Biochemist: Which surface of the target does this nanobody cover?

Structural biologist: A patch of helix, loop and strand on RlmH, a putative rRNA methyltransferase from Pseudomonadota. Structures and binding effects here are model predictions, so experiments might disagree.

Biochemist: The target sequence is MRRREGEAILAALPPGALVIALDLGGHMPDSEALAGLVARWEESGKTLAYVIGGAEGLDPSVQARADQRLSLGPMTWPHFLVRGLLAEQLYRAQAIRTGHPYHRAWRP

The starting nanobody is QVQLVESGGGLVQAGGSLRLSCTASGRTSSIGAMAWFRQAPGKERDRVSAIIISNGGTWYHDSVKGRFTISRDNAKNTVYLQMNSLKPEDTAVYYCAAADKLGSLDPSLVDYWGQGTQVTVSS

A model of the two together, with the target as the first chain:
Amino acid sequence: MRRREGEAILAALPPGALVIALDLGGHMPDSEALAGLVARWEESGKTLAYVIGGAEGLDPSVQARADQRLSLGPMTWPHFLVRGLLAEQLYRAQAIRTGHPYHRAWRP
Amino acid sequence: QVQLVESGGGLVQAGGSLRLSCTASGRTSSIGAMAWFRQAPGKERDRVSAIIISNGGTWYHDSVKGRFTISRDNAKNTVYLQMNSLKPEDTAVYYCAAADKLGSLDPSLVDYWGQGTQVTVSS
């Protein structure tokens, strides 16, 4: 099932897209690191394609195709919540780049 | 902080085989993925194959699928590209690339490039 899902994802990718894989096996940036990544992705001028792994994760072939591999943390999230978490983090990345007070850097 | 050195290029007749090697040195623990790119004269540098260090996942461009195999020897910090059934259109400079764990394999964003090795396939 995951292999067939991976094949479908690869076939559906827009031509020339910069592919960002969100998967539990990816590496987790903090919000400031993510803001830097987003700026570099936008600088490329390419369509950004976000591919979100389900509970079983993305097939390794999708991970290897991806231009960027990231995680939103070690916890397992329902797919719809991952979309919301991604949107919040992308908004926060924009706030960081423009100096908006929505984001304040801190460590617990 | 990471240096990549390619080897194994050369001249080969169509239908032949070559094996490219790329050895990483320096802070290699930071590397999350490695890839082979190629650039023919007048063309852009295109990704040929990639491998994920942590799980060994691989990807191949359709033009080389079934003919090329990427593999890694973790003990030697070396990635290989076995190229079989070579065609004249495979002629290019082949580049090793590596991305840190938060890095990218997009050619405009790659963290580390090797110097390149010429592969020439005669008809």
């Amino acid at each position: 099932m995951r292999r067939r899902e991976g094949e479908a994802i690869l076939a559906a990718l827009p031509p020339g897209a910069l592919v960002i894989a969100l998967d539990l096996g990816g590496h987790m940036p903090d919000s400031e690191a993510l803001a830097g990544l987003v700026a570099r992705w936008e600088e490329s001028g390419k369509t950004l394609a976000y591919v979100i792994g389900g509970a079983e994760g993305l097939d390794p072939s999708v991970q290897a195709r991806a231009d960027q591999r990231l995680s939103l943390g070690p916890m397992t999230w329902p797919h719809f919540l991952v979309r919301g978490l991604l949107a919040e983090q992308l908004y926060r990345a924009q706030a960081i780049r423009t100096g908006h007070p929505y984001h304040r850097a801190w460590r617990p | 902080q990471v240096q990549l050195v390619e080897s194994g290029g050369g001249l080969v007749q169509a239908g032949g085989s070559l094996r490219l090697s790329c050895t990483a040195s320096g802070r290699t623990s930071s590397i999350g993925a490695m890839a082979w790119f190629r650039q023919a004269p007048g063309k852009e540098r295109d990704r040929v194959s990639a491998i994920i260090i942590s799980n060994g996942g691989t990807w191949y461009h359709d033009s080389v699928k079934g003919r090329f195999t990427i593999s890694r020897d973790n003990a030697k910090n070396t990635v290989y590209l076995q190229m079989n059934s070579l065609k004249p259109e495979d002629t290019a400079v082949y580049y090793c690339a590596a991305a840190d764990k938060l890095g990218s394999l997009d050619p405009s964003l790659v963290d580390y490039w090797g110097q390149g090795t010429q592969v020439t396939v005669s008809s």

Numbering is sequential along each chain. The first candidate has G57R and W59I in CDR2. What do the original residues touch?

Structural biologist: G57 grazes target P60 and A64; W59 rests on target A64 and R65. Computed binding goes down sharply. No reliable pose emerges, so contacts cannot explain why.

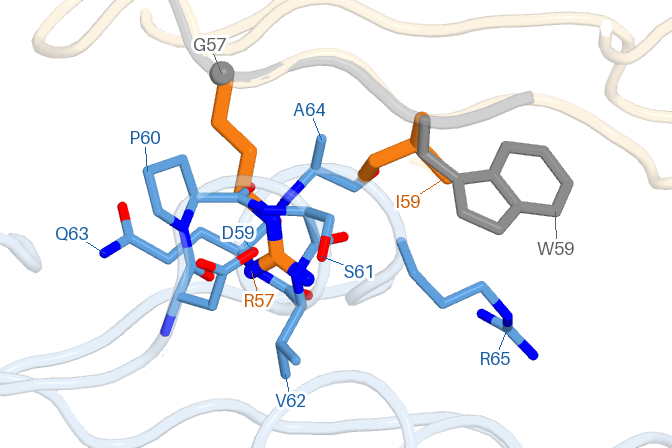
G57R and W59I near target P60, A64 and R65, with old side chains gray, new ones orange and target residues blue. Only one of the repeated predictions is pictured each time, with dashes for its possible hydrogen bonds; the text counts only contacts that most of the models share.

Biochemist: What about A33W, K101T and G103W?

Structural biologist: A33 has no lasting contact. In CDR3, K101 leans on target H27, and G103's backbone hydrogen-bonds to target Q68. This scores far below the incumbent. Its placement is uncertain, though tryptophan might crowd glycine's close approach.

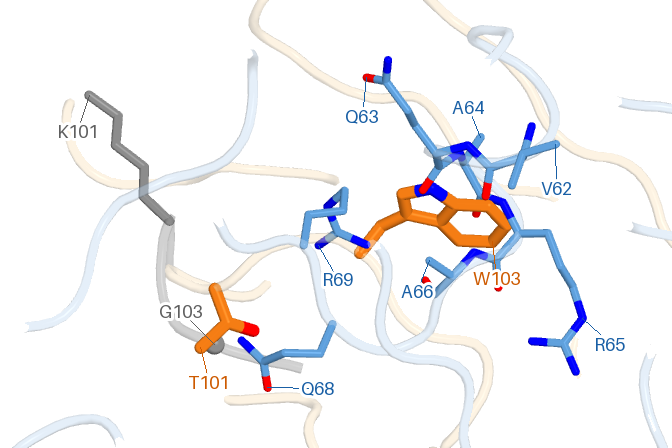
K101T and G103W near target Q68 and R69.

Biochemist: And S54D with L102S?

Structural biologist: S54 makes no consistent contact; L102 packs against target H27 and P29, its backbone bonding to Q68. Predicted binding is improved, and both edits stay. D54 forms a salt bridge with target R69, while S102 keeps H27 and Q68. The charge pair may outweigh losing the P29 contact and K101's packing.

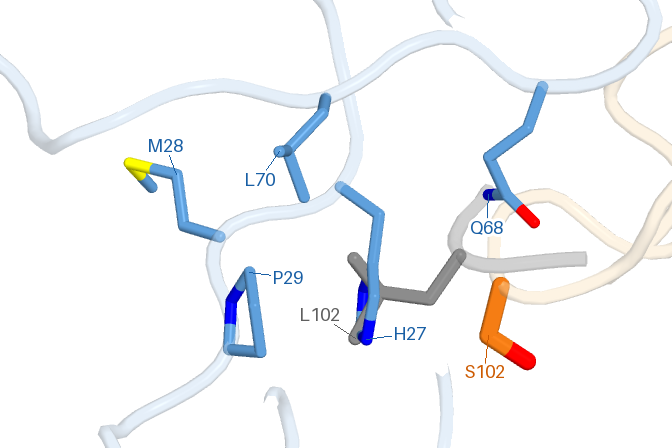
L102S beside target H27, P29 and Q68.

Biochemist: How do N55K, G103R and S104A fare?

Structural biologist: The original residues hydrogen-bond to target Q63, Q68 and the D67 backbone, respectively. The candidate scores below the incumbent. Without a dependable pose, I can only suspect that those bonds suffer.

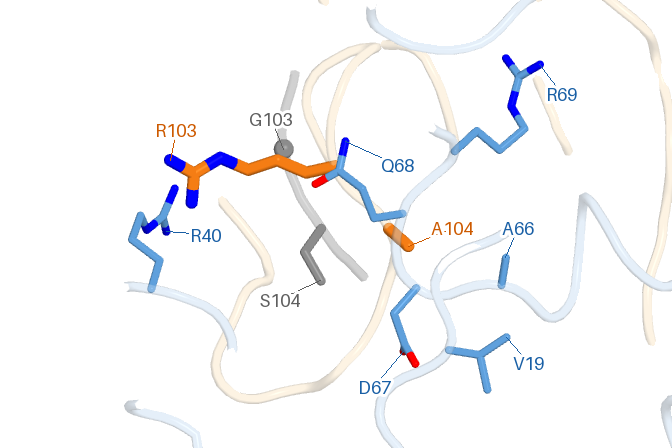
G103R and S104A near target D67 and Q68.

Biochemist: Suppose we make T58L, W59D and D106V.

Structural biologist: T58 skims target P60, S61 and A64; W59 touches target L10, A64 and R65. D106 contacts target L18 and pairs with K46, but sits near the like-charged D67. Computed binding goes up, making this the incumbent.

L58 still only skims, and binder D59 retains A64 and R65. V106 rests on L18 and bonds backbone to backbone with D67. Framework R47 gains bonds to the target's A64 and A66 backbone. Relieving repulsion may compensate for losing the K46 and R69 salt bridges, though no edit is isolated.

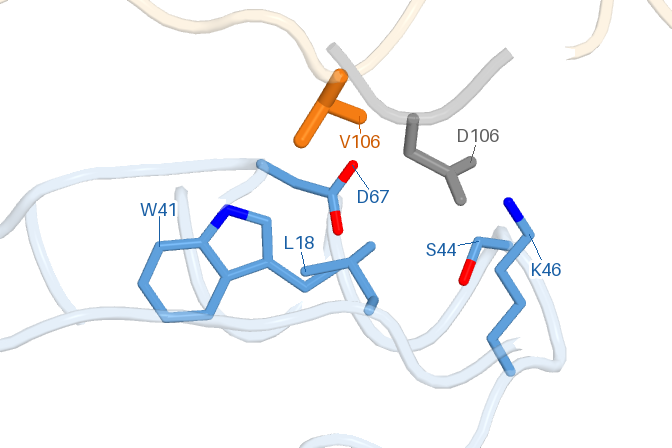
D106V among target L18, K46 and D67.

Biochemist: What happens with D59W, K101F and S104T?

Structural biologist: Binder D59 touches target A64 and R65, K101's backbone now bonds to target R69, and S104 bonds to target D67 and Q68. The edits are predicted to destabilize the complex greatly. W59 keeps those neighbours, but F101 and T104 make only glancing contact. Lost hydrogen bonds, including some from R47 and V106, probably matter.

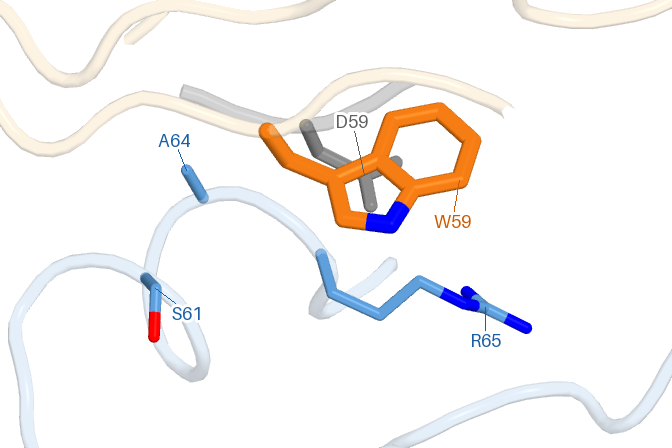
D59W beside target A64 and R65.

Biochemist: And D59W with S108P?

Structural biologist: Binder D59 sits as before; S108's backbone bonds to target R40. Predicted binding is greatly reduced. W59 touches the same residues, but P108 disengages, and backbone bonds from K101 and V106 disappear. Rigid proline may distort the loop.

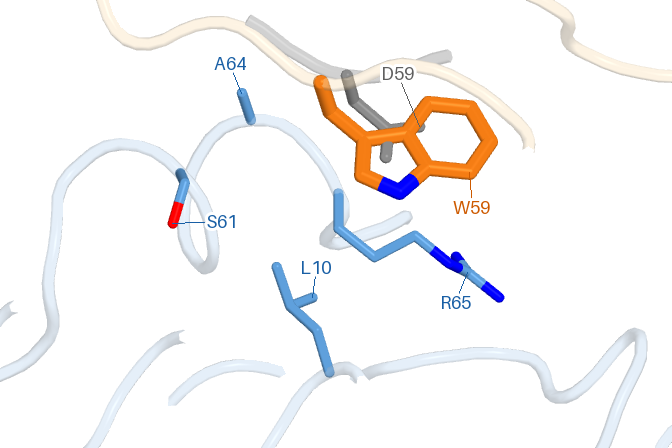
D59W near target L10, A64 and R65.

Biochemist: How about L58I, S104H and S108E?

Structural biologist: L58 brushes the target around P60, S104 bonds to target D67 and Q68, and S108 to R40. Computed binding drops steeply. I58 changes little, and H104 bonds to target W41 and Q68, but E108 loses R40 despite their opposite charges. That loss, with others at R47 and K101, may outweigh the gains.

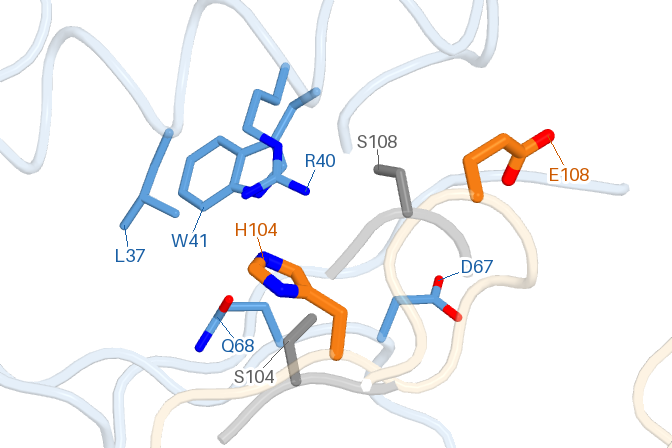
S104H and S108E near target R40, W41 and Q68.

Biochemist: What of D59W, S102G and V106N?

Structural biologist: Binder D59 meets target A64 and R65, S102 target H27, and V106 target L18 and D67. This scores below the incumbent. W59 keeps its neighbours, and G102 gains a backbone bond to target Q68, but the H27 and L18 packing vanishes, plausibly costing stability.

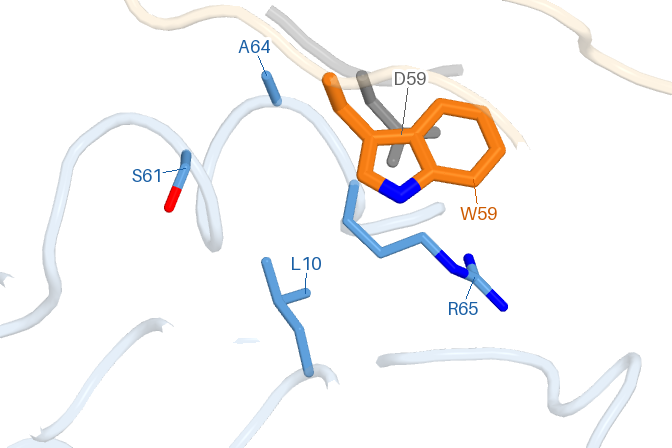
D59W with target S61, A64 and R65.

Biochemist: Take K101Y with P107H.

Structural biologist: K101's backbone bonds to target R69; P107 has no persistent partner. Predicted binding is much reduced. The pose is too uncertain to show a cause.

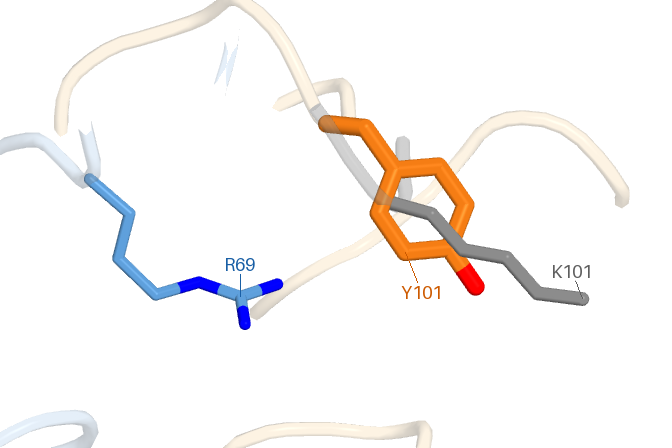
K101Y near target R69.

Biochemist: And L105H with S108Q?

Structural biologist: L105 pairs backbones with target D67, and S108 bonds to target R40. The candidate scores far below the incumbent, with no trustworthy pose. Backbone bonds depend on loop shape, which either edit could disturb.

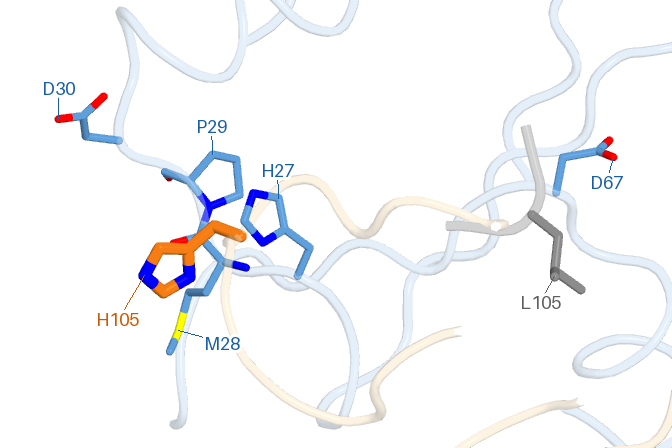
L105H near target H27 and D67.

Biochemist: What do A33V and K101Y do?

Structural biologist: A33, in CDR1, has no regular contact; K101 has its backbone bond to target R69. Together the edits are predicted to stabilize the complex greatly, and both carry forward.

V33 just brushes R69. Y101 keeps the backbone bond, packs against target D23, G25 and R69, and hydrogen-bonds to D23 and Q63. Binder S102 and G103 gain backbone bonds to Q68 and R69. Tyrosine's ring and hydroxyl seem suited to this polar patch. Yet it fares badly alongside P107H, so either that edit is harmful or tyrosine needs V33.

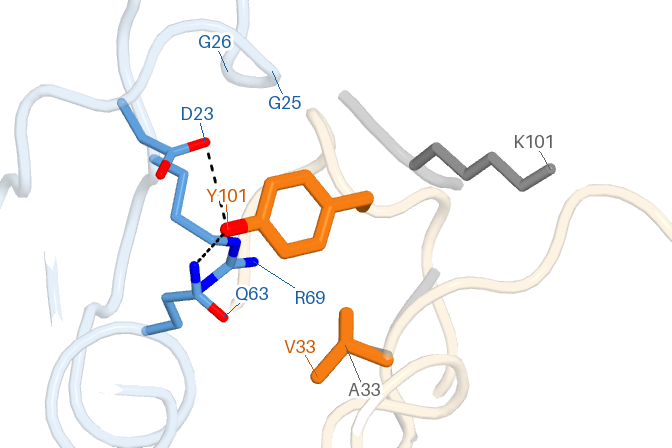
A33V and K101Y with target D23, G25, Q63 and R69.

Biochemist: Where do S102P, G103F and V106N take us?

Structural biologist: S102 touches target G26, H27 and Q68, G103 bonds to target R69, and V106 rests on target L18. Computed binding goes far down, and no pose is convincing. Every bulky replacement for G103 accompanies a loss, suggesting little room there.

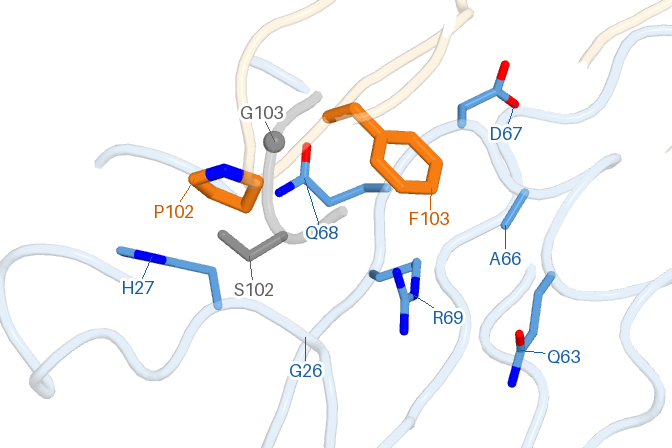
S102P and G103F near target H27, Q68 and R69.

Biochemist: And S102P with L105W and L109M?

Structural biologist: S102 has those same contacts; L105 lies against target D67, backbones bonded, and L109 against target R40. Predicted binding falls heavily. The pose is unresolved, though proline, lacking a backbone NH, might disrupt the bond to target Q68.

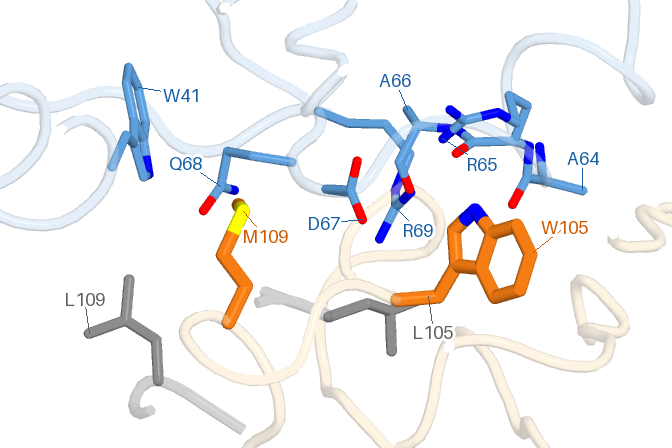
L105W and L109M near target W41 and D67.

Biochemist: How about D59W, Y101L and S102F?

Structural biologist: Binder D59 touches target A64 and R65, Y101 spans target D23, G25, Q63 and R69, and S102 adjoins target G26, H27 and Q68. This scores far below the incumbent. W59 retains its contacts, and F102 keeps Q68 while shifting to target S71. L101 merely grazes R69, so losing tyrosine's network is a likely contributor.

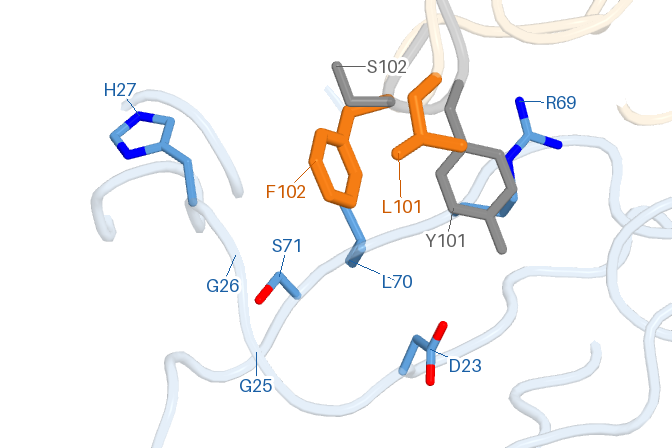
Y101L and S102F near target D23, R69 and S71.

Biochemist: And D59N with S108A?

Structural biologist: Binder D59 lies against target A64 and R65; S108 hydrogen-bonds to target R40. Predicted binding is essentially unchanged, so the incumbent stays. N59 keeps the packing, while A108 hardly reaches R40. Unless the effects cancel, neither the charge nor the R40 bonding seems essential.

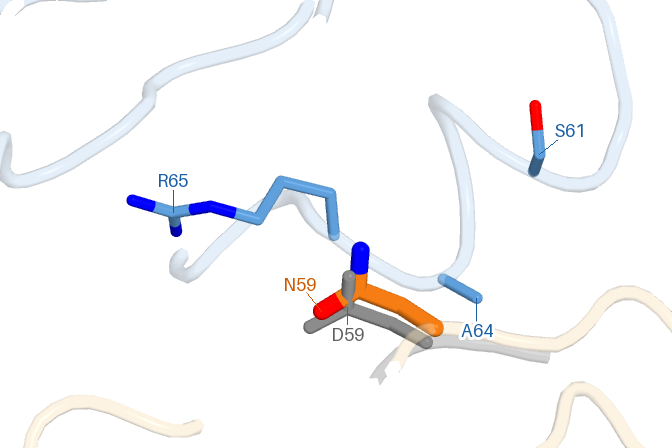
D59N beside target A64 and R65.

Biochemist: Which design comes out best overall?

Structural biologist: The one carrying A33V, S54D, T58L, W59D, K101Y, L102S and D106V. Its modelled interface is confident, and it scores far above the start: QVQLVESGGGLVQAGGSLRLSCTASGRTSSIGVMAWFRQAPGKERDRVSAIIIDNGGLDYHDSVKGRFTISRDNAKNTVYLQMNSLKPEDTAVYYCAAADYSGSLVPSLVDYWGQGTQVTVSS

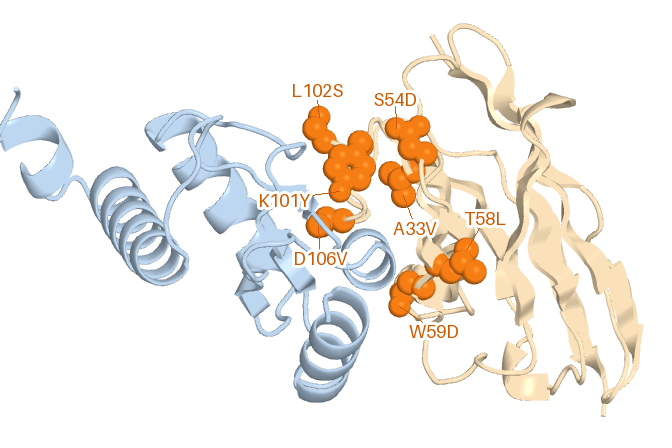
The final complex, target pale blue and binder pale orange, with side chains changed from the start as orange spheres.

Biochemist: So what does this target want from a binder?

Structural biologist: The predictions favor a CDR3 whose backbone, at 101–103 and 105, bonds along target D67–R69. They favor tyrosine at 101, alongside V33, to reach target D23 and Q63; serine at 102; glycine at 103; and nonpolar L105, V106 and L109 against target D67, L18 and R40. Binder R47 supplies a positive charge for D67, while I52, N55 and a small polar residue at 59 cover the helix around target Q63–R65.

They disfavor bulk at 103 or 105, proline at 102, anything beyond serine or alanine at 108, and restoring tryptophan at 59. Because edits come in groups, these remain inferences about individual positions.